# Mutating an antibody Fv against survivin

The starting design was an antibody Fv of 228 residues whose position on its target, a decapod survivin, could not be modelled with confidence. All structures and binding outcomes here are predictions, with no experimental measurements behind them.

Target: MTDKNIFEMSAYEKRLKSFKKWPFSSDTGMSKEKMAAAGFYFTGSKKEPDLAKCFVCLKELDGWEEDDDPWDEHKKHAPYCQFIQLNKSEDTMTFQDMYDLEMHRQCNMITKILKKKLEEFKKQAEATREVLQSLV

Starting design: VH: EVQLLESGGGLVQPGGSLRLSCAASGFDIENRDMNWVRQAPGKGLEWVSSISDFGFETYYADSLKGRFTISRDNSKNTLYLQMNSLRAEDTAVYYCAREGLKDVLIWGQGTLVTVSS VL: QSVLTQPPSASGTPGQRVTISCTGTSSNLGDDSDVSWYQQLPGTAPKLLIYGNYYRPSGVPNRFSGSKSGTSASLAISGLRSEDFADYYCGTKDFSLGRWVFGGGTRLEIK

Predicted structure:
């Protein structure tokens, strides 16, 4: 996952096109159009064929059923998501709305990267502590 | 296929410590809410701890506050439960579980922890 | 005490139908809650049986069904078989507290 890939997913059309082997037809509540409108893009594989991720809060969800509403499930599982809290269709967003949403997206991405780096640092520090203790 | 393999259980004395591991395959644990659930011999299921996706929030059963720490190592795709100050009532099979949509848990095989003097 | 209430036991004869109840409160088993059911055969880990109140995962026979009304959920097992001897647990996630809650379990015996 790169910054370029997730930035492209800020566009509805790019999220929509990401749903290449989506298991639900367009005549269900779980259409790829409704998924993209709810902020999801496809991250699935043969092992996880219905995996989708929010471009803003980075929440990944699977286990979808034909009668689900992607927006309602997103709100239930990630009520903190700034895309959900904005609660506007993308065609009605102001420039200020889009700017604020992009700032939240970048903050969420930076926080995820920082958390990974902190985990790597803690592992290195623990390994160093074990070596120092063996020298005592 | 989604799999969860617990390890690190065993016999430990009261007051001791143990770290349980849960190796995940078939999905990335960093993007999932993960849980530990335990079952004492002959008893029901008891939720122990959760860690939210990205690890920002951790939750613990009230009876365990301060003694257990849930964590994960995303590079190894592994969930941990550090158990300190163990007591006889902590004797149980400990299950690792992944959350899915519709409030579902997908369970591992479990690892037995016995706390005995 | 378990937060969700299940009868401690149930029984039936082969071919009959049995239901197992799971009762909670509006805070843990309200309108937006999804109940899952788990089957635990003797000596094994729990296995998902029903999710989303009434969905069956692939491989679970259609004689297992779930329902939910108000703050109560039910697991129904029709056409009972001797292999249905197990403990059955309901569970749900309390999103306000970030924790899972389970019923105390129901031991189903086939007579």
């Amino acid at each position: 996952m790169t910054d370029k890939n997730i930035f492209e997913m800020s566009a509805y059309e790019k999220r929509l096109k990401s749903f290449k082997k989506w298991p639900f037809s367009s005549d269900t509540g779980m259409s790829k159009e409704k998924m993209a409108a709810a902020g999801f893009y496809f991250t699935g594989s043969k092992k996880e064929p219905d995996l989708a991720k929010c471009f803003v809060c980075l929440k990944e969800l699977d286990g979808w059923e034909e009668d689900d509403d992607p927006w309602d499930e997103h709100k239930k599982h990630a009520p903190y998501c700034q895309f959900i809290q904005l609660n506007k269709s993308e065609d009605t967003m102001t420039f200020q709305d889009m700017y604020d949403l992009e700032m939240h997206r970048q903050c969420n991405m930076i926080t995820k990267i920082l958390k990974k780096k902190l985990e790597e640092f803690k592992k290195q520090a623990e390994a160093t502590r074990e070596v120092l203790q063996s020298l005592v | 296929e989604v799999q969860l393999l617990e390890s690190g259980g065993g016999l430990v004395q009261p007051g001791g410590s143990l770290r349980l591991s849960c190796a995940a395959s078939g999905f990335d644990i960093e993007n999932r809410d993960m849980n530990w659930v335990r079952q004492a011999p002959g008893k029901g299921l008891e939720w122990v701890s959760s860690i939210s996706d990205f690890g920002f929030e951790t939750y613990y059963a009230d009876s365990l506050k301060g003694r257990f720490t849930i964590s994960r190592d995303n590079s190894k795709n592994t969930l941990y439960l550090q158990m300190n100050s163990l007591r006889a009532e902590d004797t149980a099979v400990y299950y690792c579980a992944r959350e899915g949509l519709k409030d579902v848990l997908i369970w591992g095989q479990g690892t037995l922890v016995t706390v005995s003097s | 005490q378990s937060v969700l209430t299940q009868p401690p036991s149930a029984s039936g004869t082969p071919g009959q139908r049995v239901t197992i109840s799971c009762t909670g409160t509006s805070s843990n088993l309200g309108d937006d809650s999804d109940v899952s059911w788990y089957q635990q055969l003797p000596g094994t880990a729990p296995k998902l049986l029903i999710y989303g109140n009434y969905y069956r995962p692939s491989g679970v026979p259609n004689r297992f069904s779930g329902s939910k009304s108000g703050t109560s959920a039910s697991l129904a097992i029709s056409g009972l078989r001797s292999e249905d001897f197990a403990d059955y647990y309901c569970g749900t996630k309390d999103f306000s507290l970030g924790r899972w809650v389970f019923g105390g379990g129901t031991r189903l015996e086939i007579k």

Residues are numbered sequentially along each chain, and the antibody's are marked heavy or light. Each mutant was built on, and compared with, the best design so far, called the template.

## Heavy S52D and G55L

The first mutant changed heavy Ser52 and Gly55 in CDR-H2, neither of which had reliably assigned contacts. Under these mutations, predicted binding was better, and the mutant became the template. Heavy Leu55 rested against target Thr111 and made a backbone hydrogen bond to target Lys115, while heavy Asp52 found no consistent partner. Leucine's added nonpolar surface may have helped, but the mutations were not tested separately.

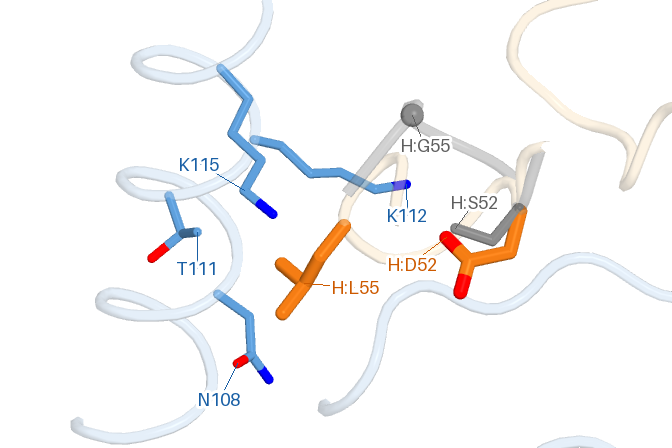
Heavy G55L and S52D near target Asn108, Thr111, Lys112 and Lys115, with the old binder laid onto the new pose (old side chains gray, new orange, target blue). Dashes in these pictures mark polar contacts in a single prediction; the text follows the consensus of the predictions, so the two can differ.

## Light Y55K and F95H

Light Tyr55 in CDR-L2 lay against target Glu65 and hydrogen-bonded to Asp67, while light Phe95 in CDR-L3 touched target Lys76. When Y55K and F95H were applied, binding was predicted to strengthen, and both were kept. Light Lys55 formed salt bridges with both acidic residues, although light Tyr54 lost its bond to target Asp67. Light His95 touched target Lys76 and His77 and hydrogen-bonded to the Lys76 backbone. Either set of polar contacts could explain the gain.

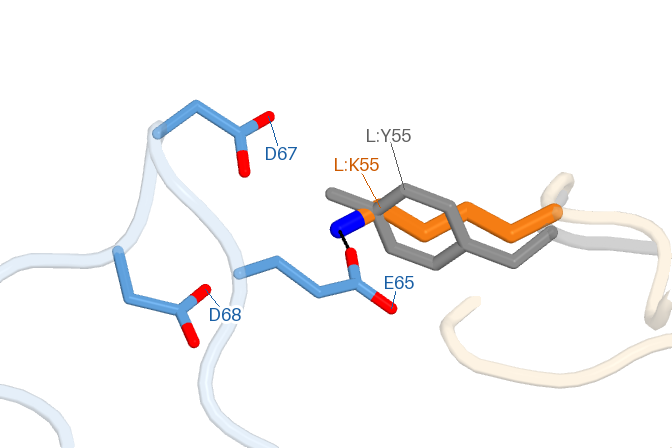
Light Y55K near target Glu65, Asp67 and Asp68, with the old binder laid onto the new pose.

## Heavy N31S

Heavy Asn31 in CDR-H1 touched and hydrogen-bonded to target Glu60. In the N31S variant, modelled recognition was essentially intact, and the template stayed. The shorter serine only grazed Glu60, while heavy Ser75 gained a hydrogen bond to target Lys123. The original bond was apparently dispensable or compensated.

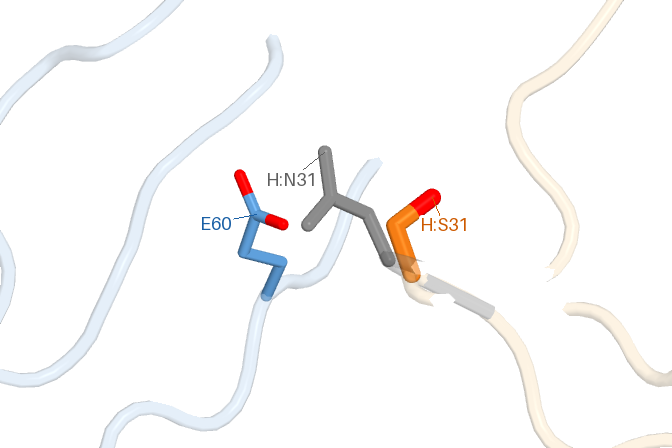
Heavy N31S beside target Glu60.

## Heavy R32H

Heavy Arg32 in CDR-H1 formed salt bridges with target Glu48 and Asp62. With R32H, the direction of predicted binding was upward, and the mutation was carried forward. Heavy His32 hydrogen-bonded to target Glu48. Heavy Asn31 switched its hydrogen bond from target Glu60 to Glu48 and touched Leu51, and heavy Asp53 bonded to the target Glu60 backbone. The more compact histidine may have let its neighbors settle, outweighing the lost salt bridges.

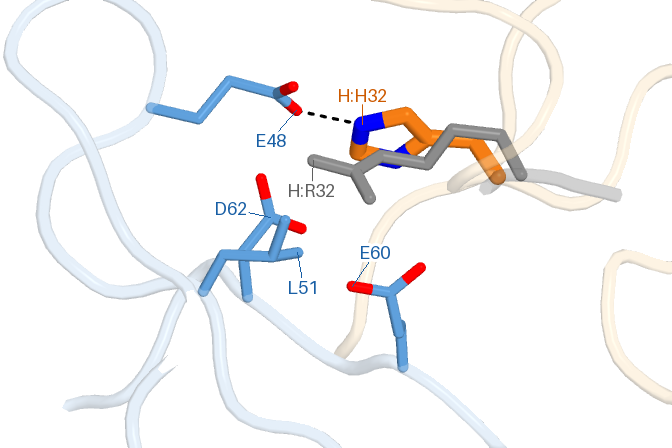
Heavy R32H among target Glu48, Leu51, Glu60 and Asp62.

## Heavy K102S and D103S

In CDR-H3, heavy Lys102 paired with target Asp68, and heavy Asp103 with target Lys76. Together, K102S and D103S were expected to lower affinity sharply, and they were discarded. Heavy Ser102 hydrogen-bonded to target Glu73 and His77, while heavy Ser103 scarcely reached His77. Both salt bridges vanished, as did the backbone bond from heavy Leu101 to target His77. New charge pairs elsewhere did not compensate, suggesting that this loop benefited from at least one of its charges.

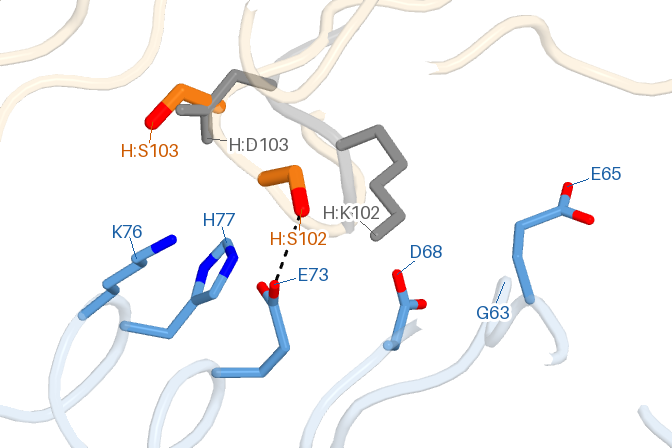
Heavy K102S and D103S near target Asp68, Glu73, Lys76 and His77.

## Heavy L55E

Heavy Leu55 now lay against target Asn108, Thr111 and Lys112, with its backbone bonded to Lys115. The computed affinity conferred by L55E trailed that of the template, which was retained. Glutamate kept the backbone bond and added a salt bridge to Lys115, but leucine's packing was lost, and heavy Asp53 and Phe56 lost contacts with target Lys112. Nonpolar packing seemed more valuable here than another charge pair.

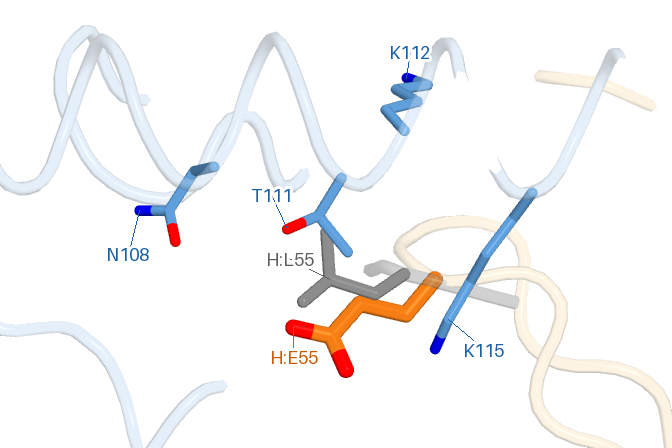
Heavy L55E beside target Asn108, Thr111, Lys112 and Lys115.

## Heavy L101F and K102Y

Heavy Leu101 in CDR-H3 nestled among target Leu61, Asp62, Gly63, Trp64 and His77, and heavy Lys102 paired with target Asp68. Under L101F and K102Y, predicted binding was far worse, and neither was kept. The mutant could not be placed reliably on the target, so its contacts offered no explanation. Crowding by the aromatic rings and loss of the charge were both plausible causes.

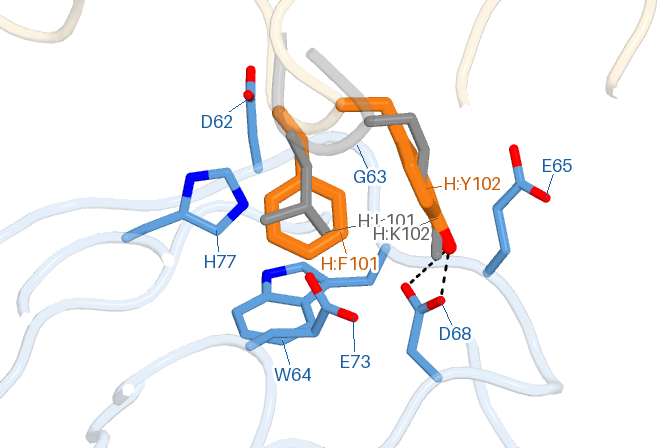
Heavy L101F and K102Y with target Asp62, Trp64, Asp68 and His77.

## Heavy F54L

Heavy Phe54 in CDR-H2 touched target Cys57, Tyr80 and Asn108, and its backbone bonded to Lys112. When F54L was applied, binding was predicted to weaken, so the template stood. Leucine touched target Cys57, Leu58 and Tyr80, but heavy positions 53 and 54 lost their backbone bonds to target Lys112, and heavy Leu55 left target Asn108. The branched side chain may have shifted the loop away from that helix.

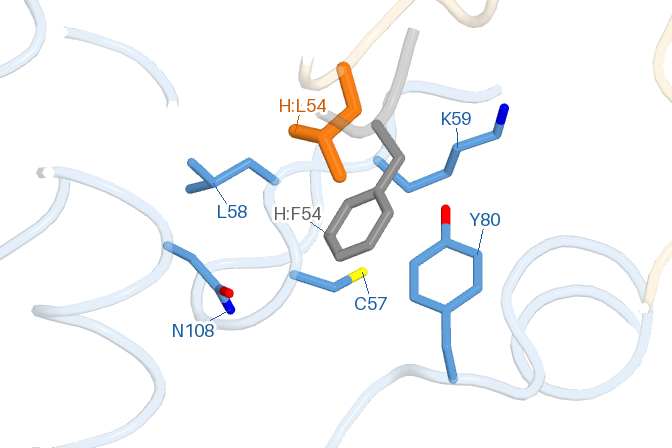
Heavy F54L among target Cys57, Leu58, Tyr80 and Asn108.

## Light H95D

Light His95 rested against target Lys76 and His77. In the H95D variant, modelled recognition was poorer, and histidine was retained. Aspartate made no lasting contact despite the nearby lysine, suggesting that the ring provided a fit that a short acid could not.

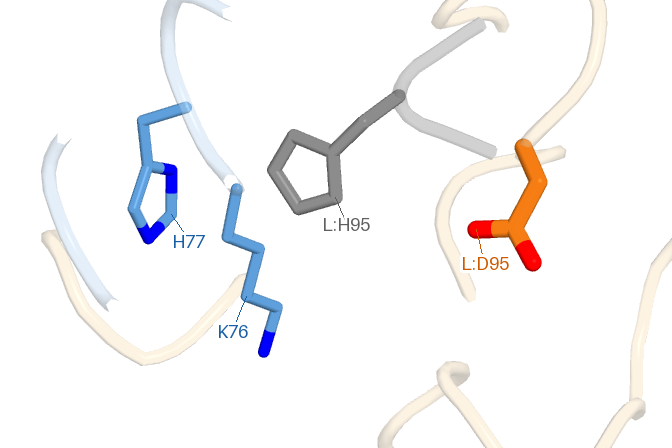
Light H95D beside target Lys76 and His77.

## Heavy F54A

F54A removed the heavy Phe54 ring that touched target Cys57, Tyr80 and Asn108. Predicted binding moved steeply upward, and this mutant became the template. Alanine touched target Lys59 and preserved the backbone bond to Lys112. Heavy Phe27, Asp53 and Leu101 gained packing against target Glu48, Glu60 and Glu73, respectively, although heavy Leu55 left target Thr111 and heavy Leu101 lost its bond to target His77. Removing bulk probably allowed several loops to seat better.

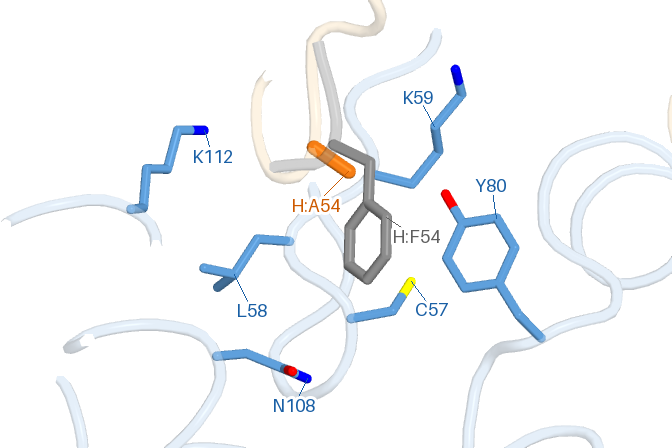
Heavy F54A among target Cys57, Lys59, Tyr80, Asn108 and Lys112.

## Heavy D33L

Heavy Asp33 in CDR-H1 formed a salt bridge with target Lys59. D33L was expected to leave affinity roughly intact and was not adopted. Leucine only brushed Lys59, and heavy Asp53 lost its packing against target Glu60. In the template, heavy Asp53 also paired with target Lys59, which may have made the lost bridge redundant.

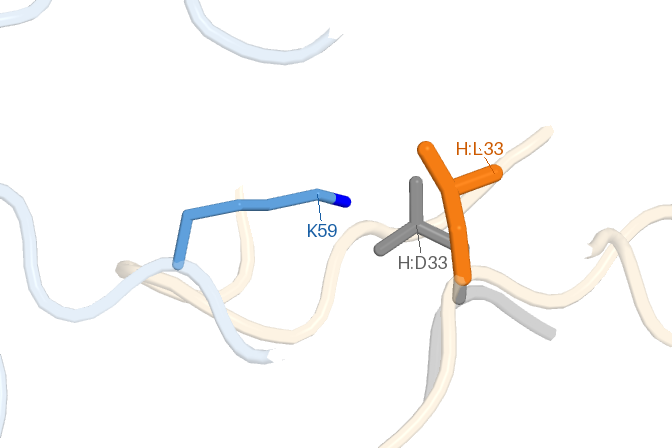
Heavy D33L beside target Lys59.

## Heavy A54Y

Heavy Ala54 touched target Lys59 and bonded through its backbone to Lys112. The computed affinity conferred by A54Y fell far below that of the template, so alanine stayed. Tyrosine kept the backbone bond and reached target Cys57 and Tyr80, as phenylalanine had, while the recently gained packing against target Glu60 and Glu73 disappeared. This reversal supported the idea that a ring here hindered the fit elsewhere.

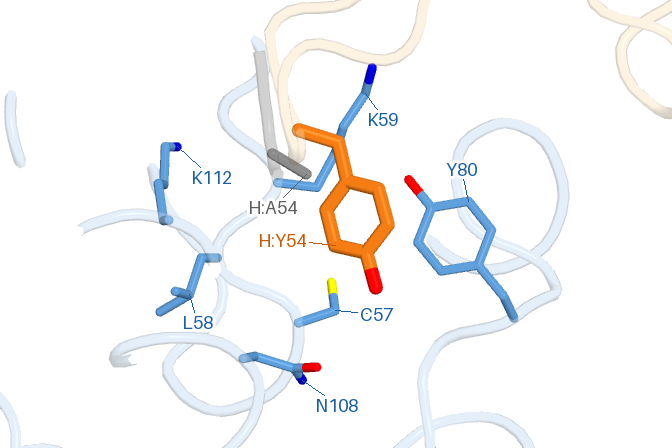
Heavy A54Y among target Cys57, Lys59, Tyr80 and Lys112.

## Heavy D52F and L101F

Heavy Asp52 only grazed target Tyr80, whereas heavy Leu101 lay against target Leu61 through Trp64, Glu73 and His77. Under D52F and L101F, predicted binding was much worse, and the pair was dropped. Heavy Phe101 kept leucine's partners, but heavy Phe52 found no stable contact. Heavy Glu30 lost its salt bridge to target Lys116, and heavy Asp53 lost contacts with target Glu60 and Lys112. Either ring might have displaced the neighboring loops.

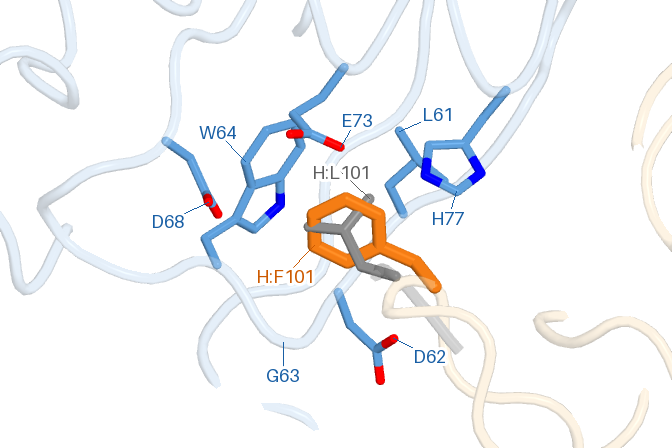
Heavy L101F among target Leu61, Trp64, Glu73 and His77.

## Heavy D28T

Heavy Asp28 in CDR-H1 paired with target Lys47 and made a backbone bond to target Glu48, whose like charge lay close. When D28T was applied, binding was predicted to persist about unchanged, and the template remained. Threonine kept the backbone bond, while heavy Phe27 lost contact with target Glu48. Removing an attraction and a repulsion together may have balanced out.

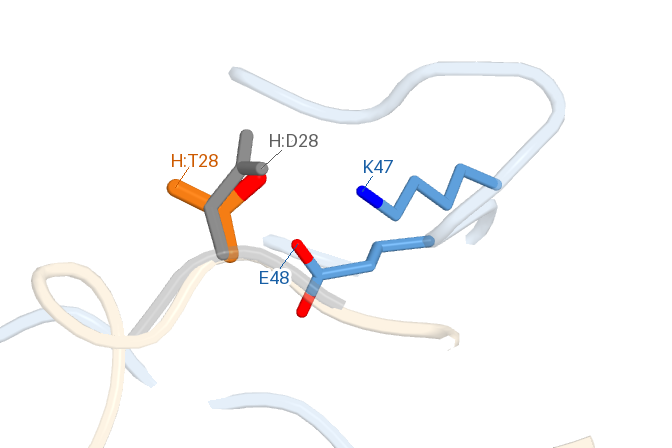
Heavy D28T beside target Lys47 and Glu48.

## Light K55T

Light Lys55 bridged target Glu65 and Asp67. In the K55T variant, modelled recognition was largely intact, and the template was kept. Threonine hardly reached Glu65, and heavy Asp103 lost its bridge to target Lys76, but heavy Lys102 gained contacts with target Glu73 and His77. Either that rearrangement compensated or the lost bridges had contributed little.

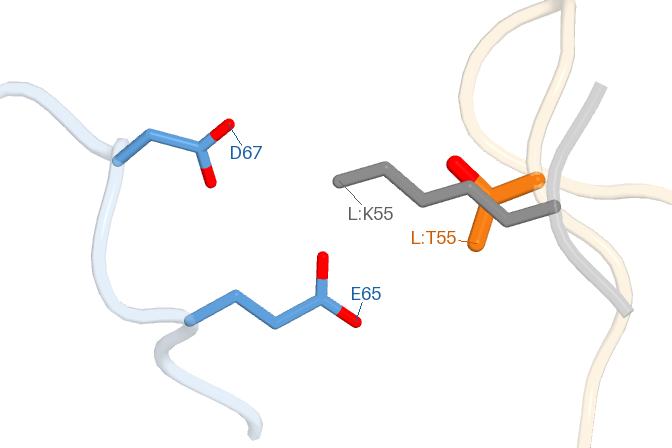
Light K55T beside target Glu65 and Asp67.

## Heavy A54D

A54D placed an acid where heavy Ala54 touched target Lys59. The direction of predicted binding was downward, and alanine was retained. Aspartate touched target Leu58, Lys59 and Tyr80, hydrogen-bonded to Tyr80 and kept the backbone bond to Lys112, but formed no salt bridge. These contacts may not have repaid the cost of partly burying a charge.

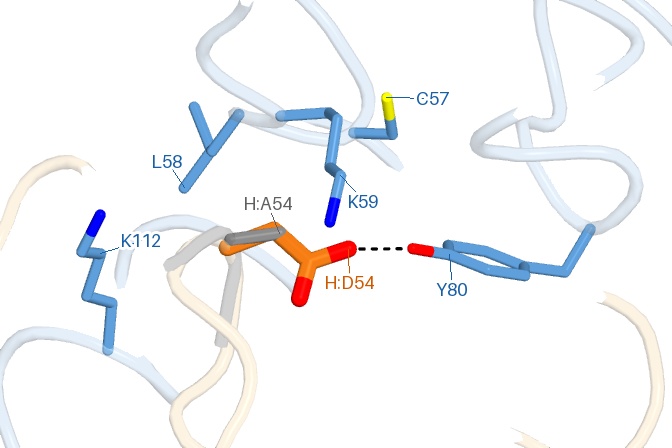
Heavy A54D among target Leu58, Lys59, Tyr80 and Lys112.

## The resulting design

The best design carried heavy R32H, S52D, F54A and G55L with light Y55K and F95H. Its predicted binding was far better than that of the start, and its interface was modelled with confidence.

Final design: VH: EVQLLESGGGLVQPGGSLRLSCAASGFDIENHDMNWVRQAPGKGLEWVSSIDDALFETYYADSLKGRFTISRDNSKNTLYLQMNSLRAEDTAVYYCAREGLKDVLIWGQGTLVTVSS VL: QSVLTQPPSASGTPGQRVTISCTGTSSNLGDDSDVSWYQQLPGTAPKLLIYGNYKRPSGVPNRFSGSKSGTSASLAISGLRSEDFADYYCGTKDHSLGRWVFGGGTRLEIK

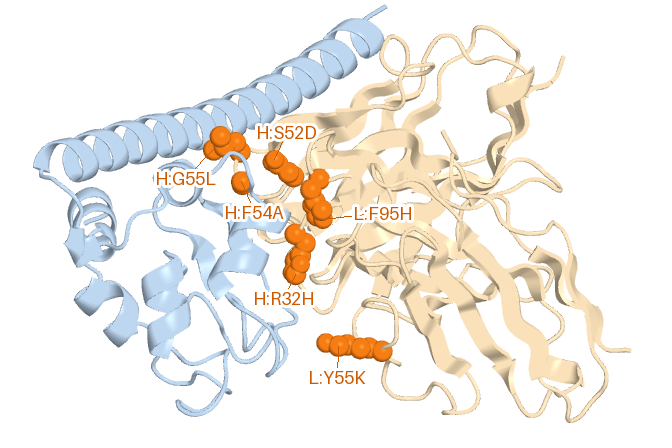
The whole final complex, with the target pale blue, the binder pale orange and side chains that differ from the start as orange spheres.

## What this target wants from a binder

The predictions favored an interface led by the heavy chain. In CDR-H2, they preferred alanine at heavy 54 and nonpolar leucine at heavy 55, with the loop's backbone bonded to target Lys112 and Lys115. Histidine was favored over arginine at heavy 32, beside target Glu48, and over aspartate at light 95, against target Lys76 and His77. In CDR-H3, the favored arrangement set heavy Leu101 against target Leu61 through Trp64, with heavy Lys102 and Asp103 paired to target Asp68 and Lys76, although these positions were changed only in double mutants.

The predictions argued against rings, leucine or aspartate at heavy 54, glutamate at heavy 55, and removing both charges at heavy 102 and 103. They also disfavored phenylalanine at heavy 101 combined with a new ring at heavy 52 or 102. By contrast, heavy 28, 31 and 33 and light 55 tolerated the substitutions tried. A single salt bridge was often expendable, and modelled binding appeared to depend more on side chains that let the loops seat together.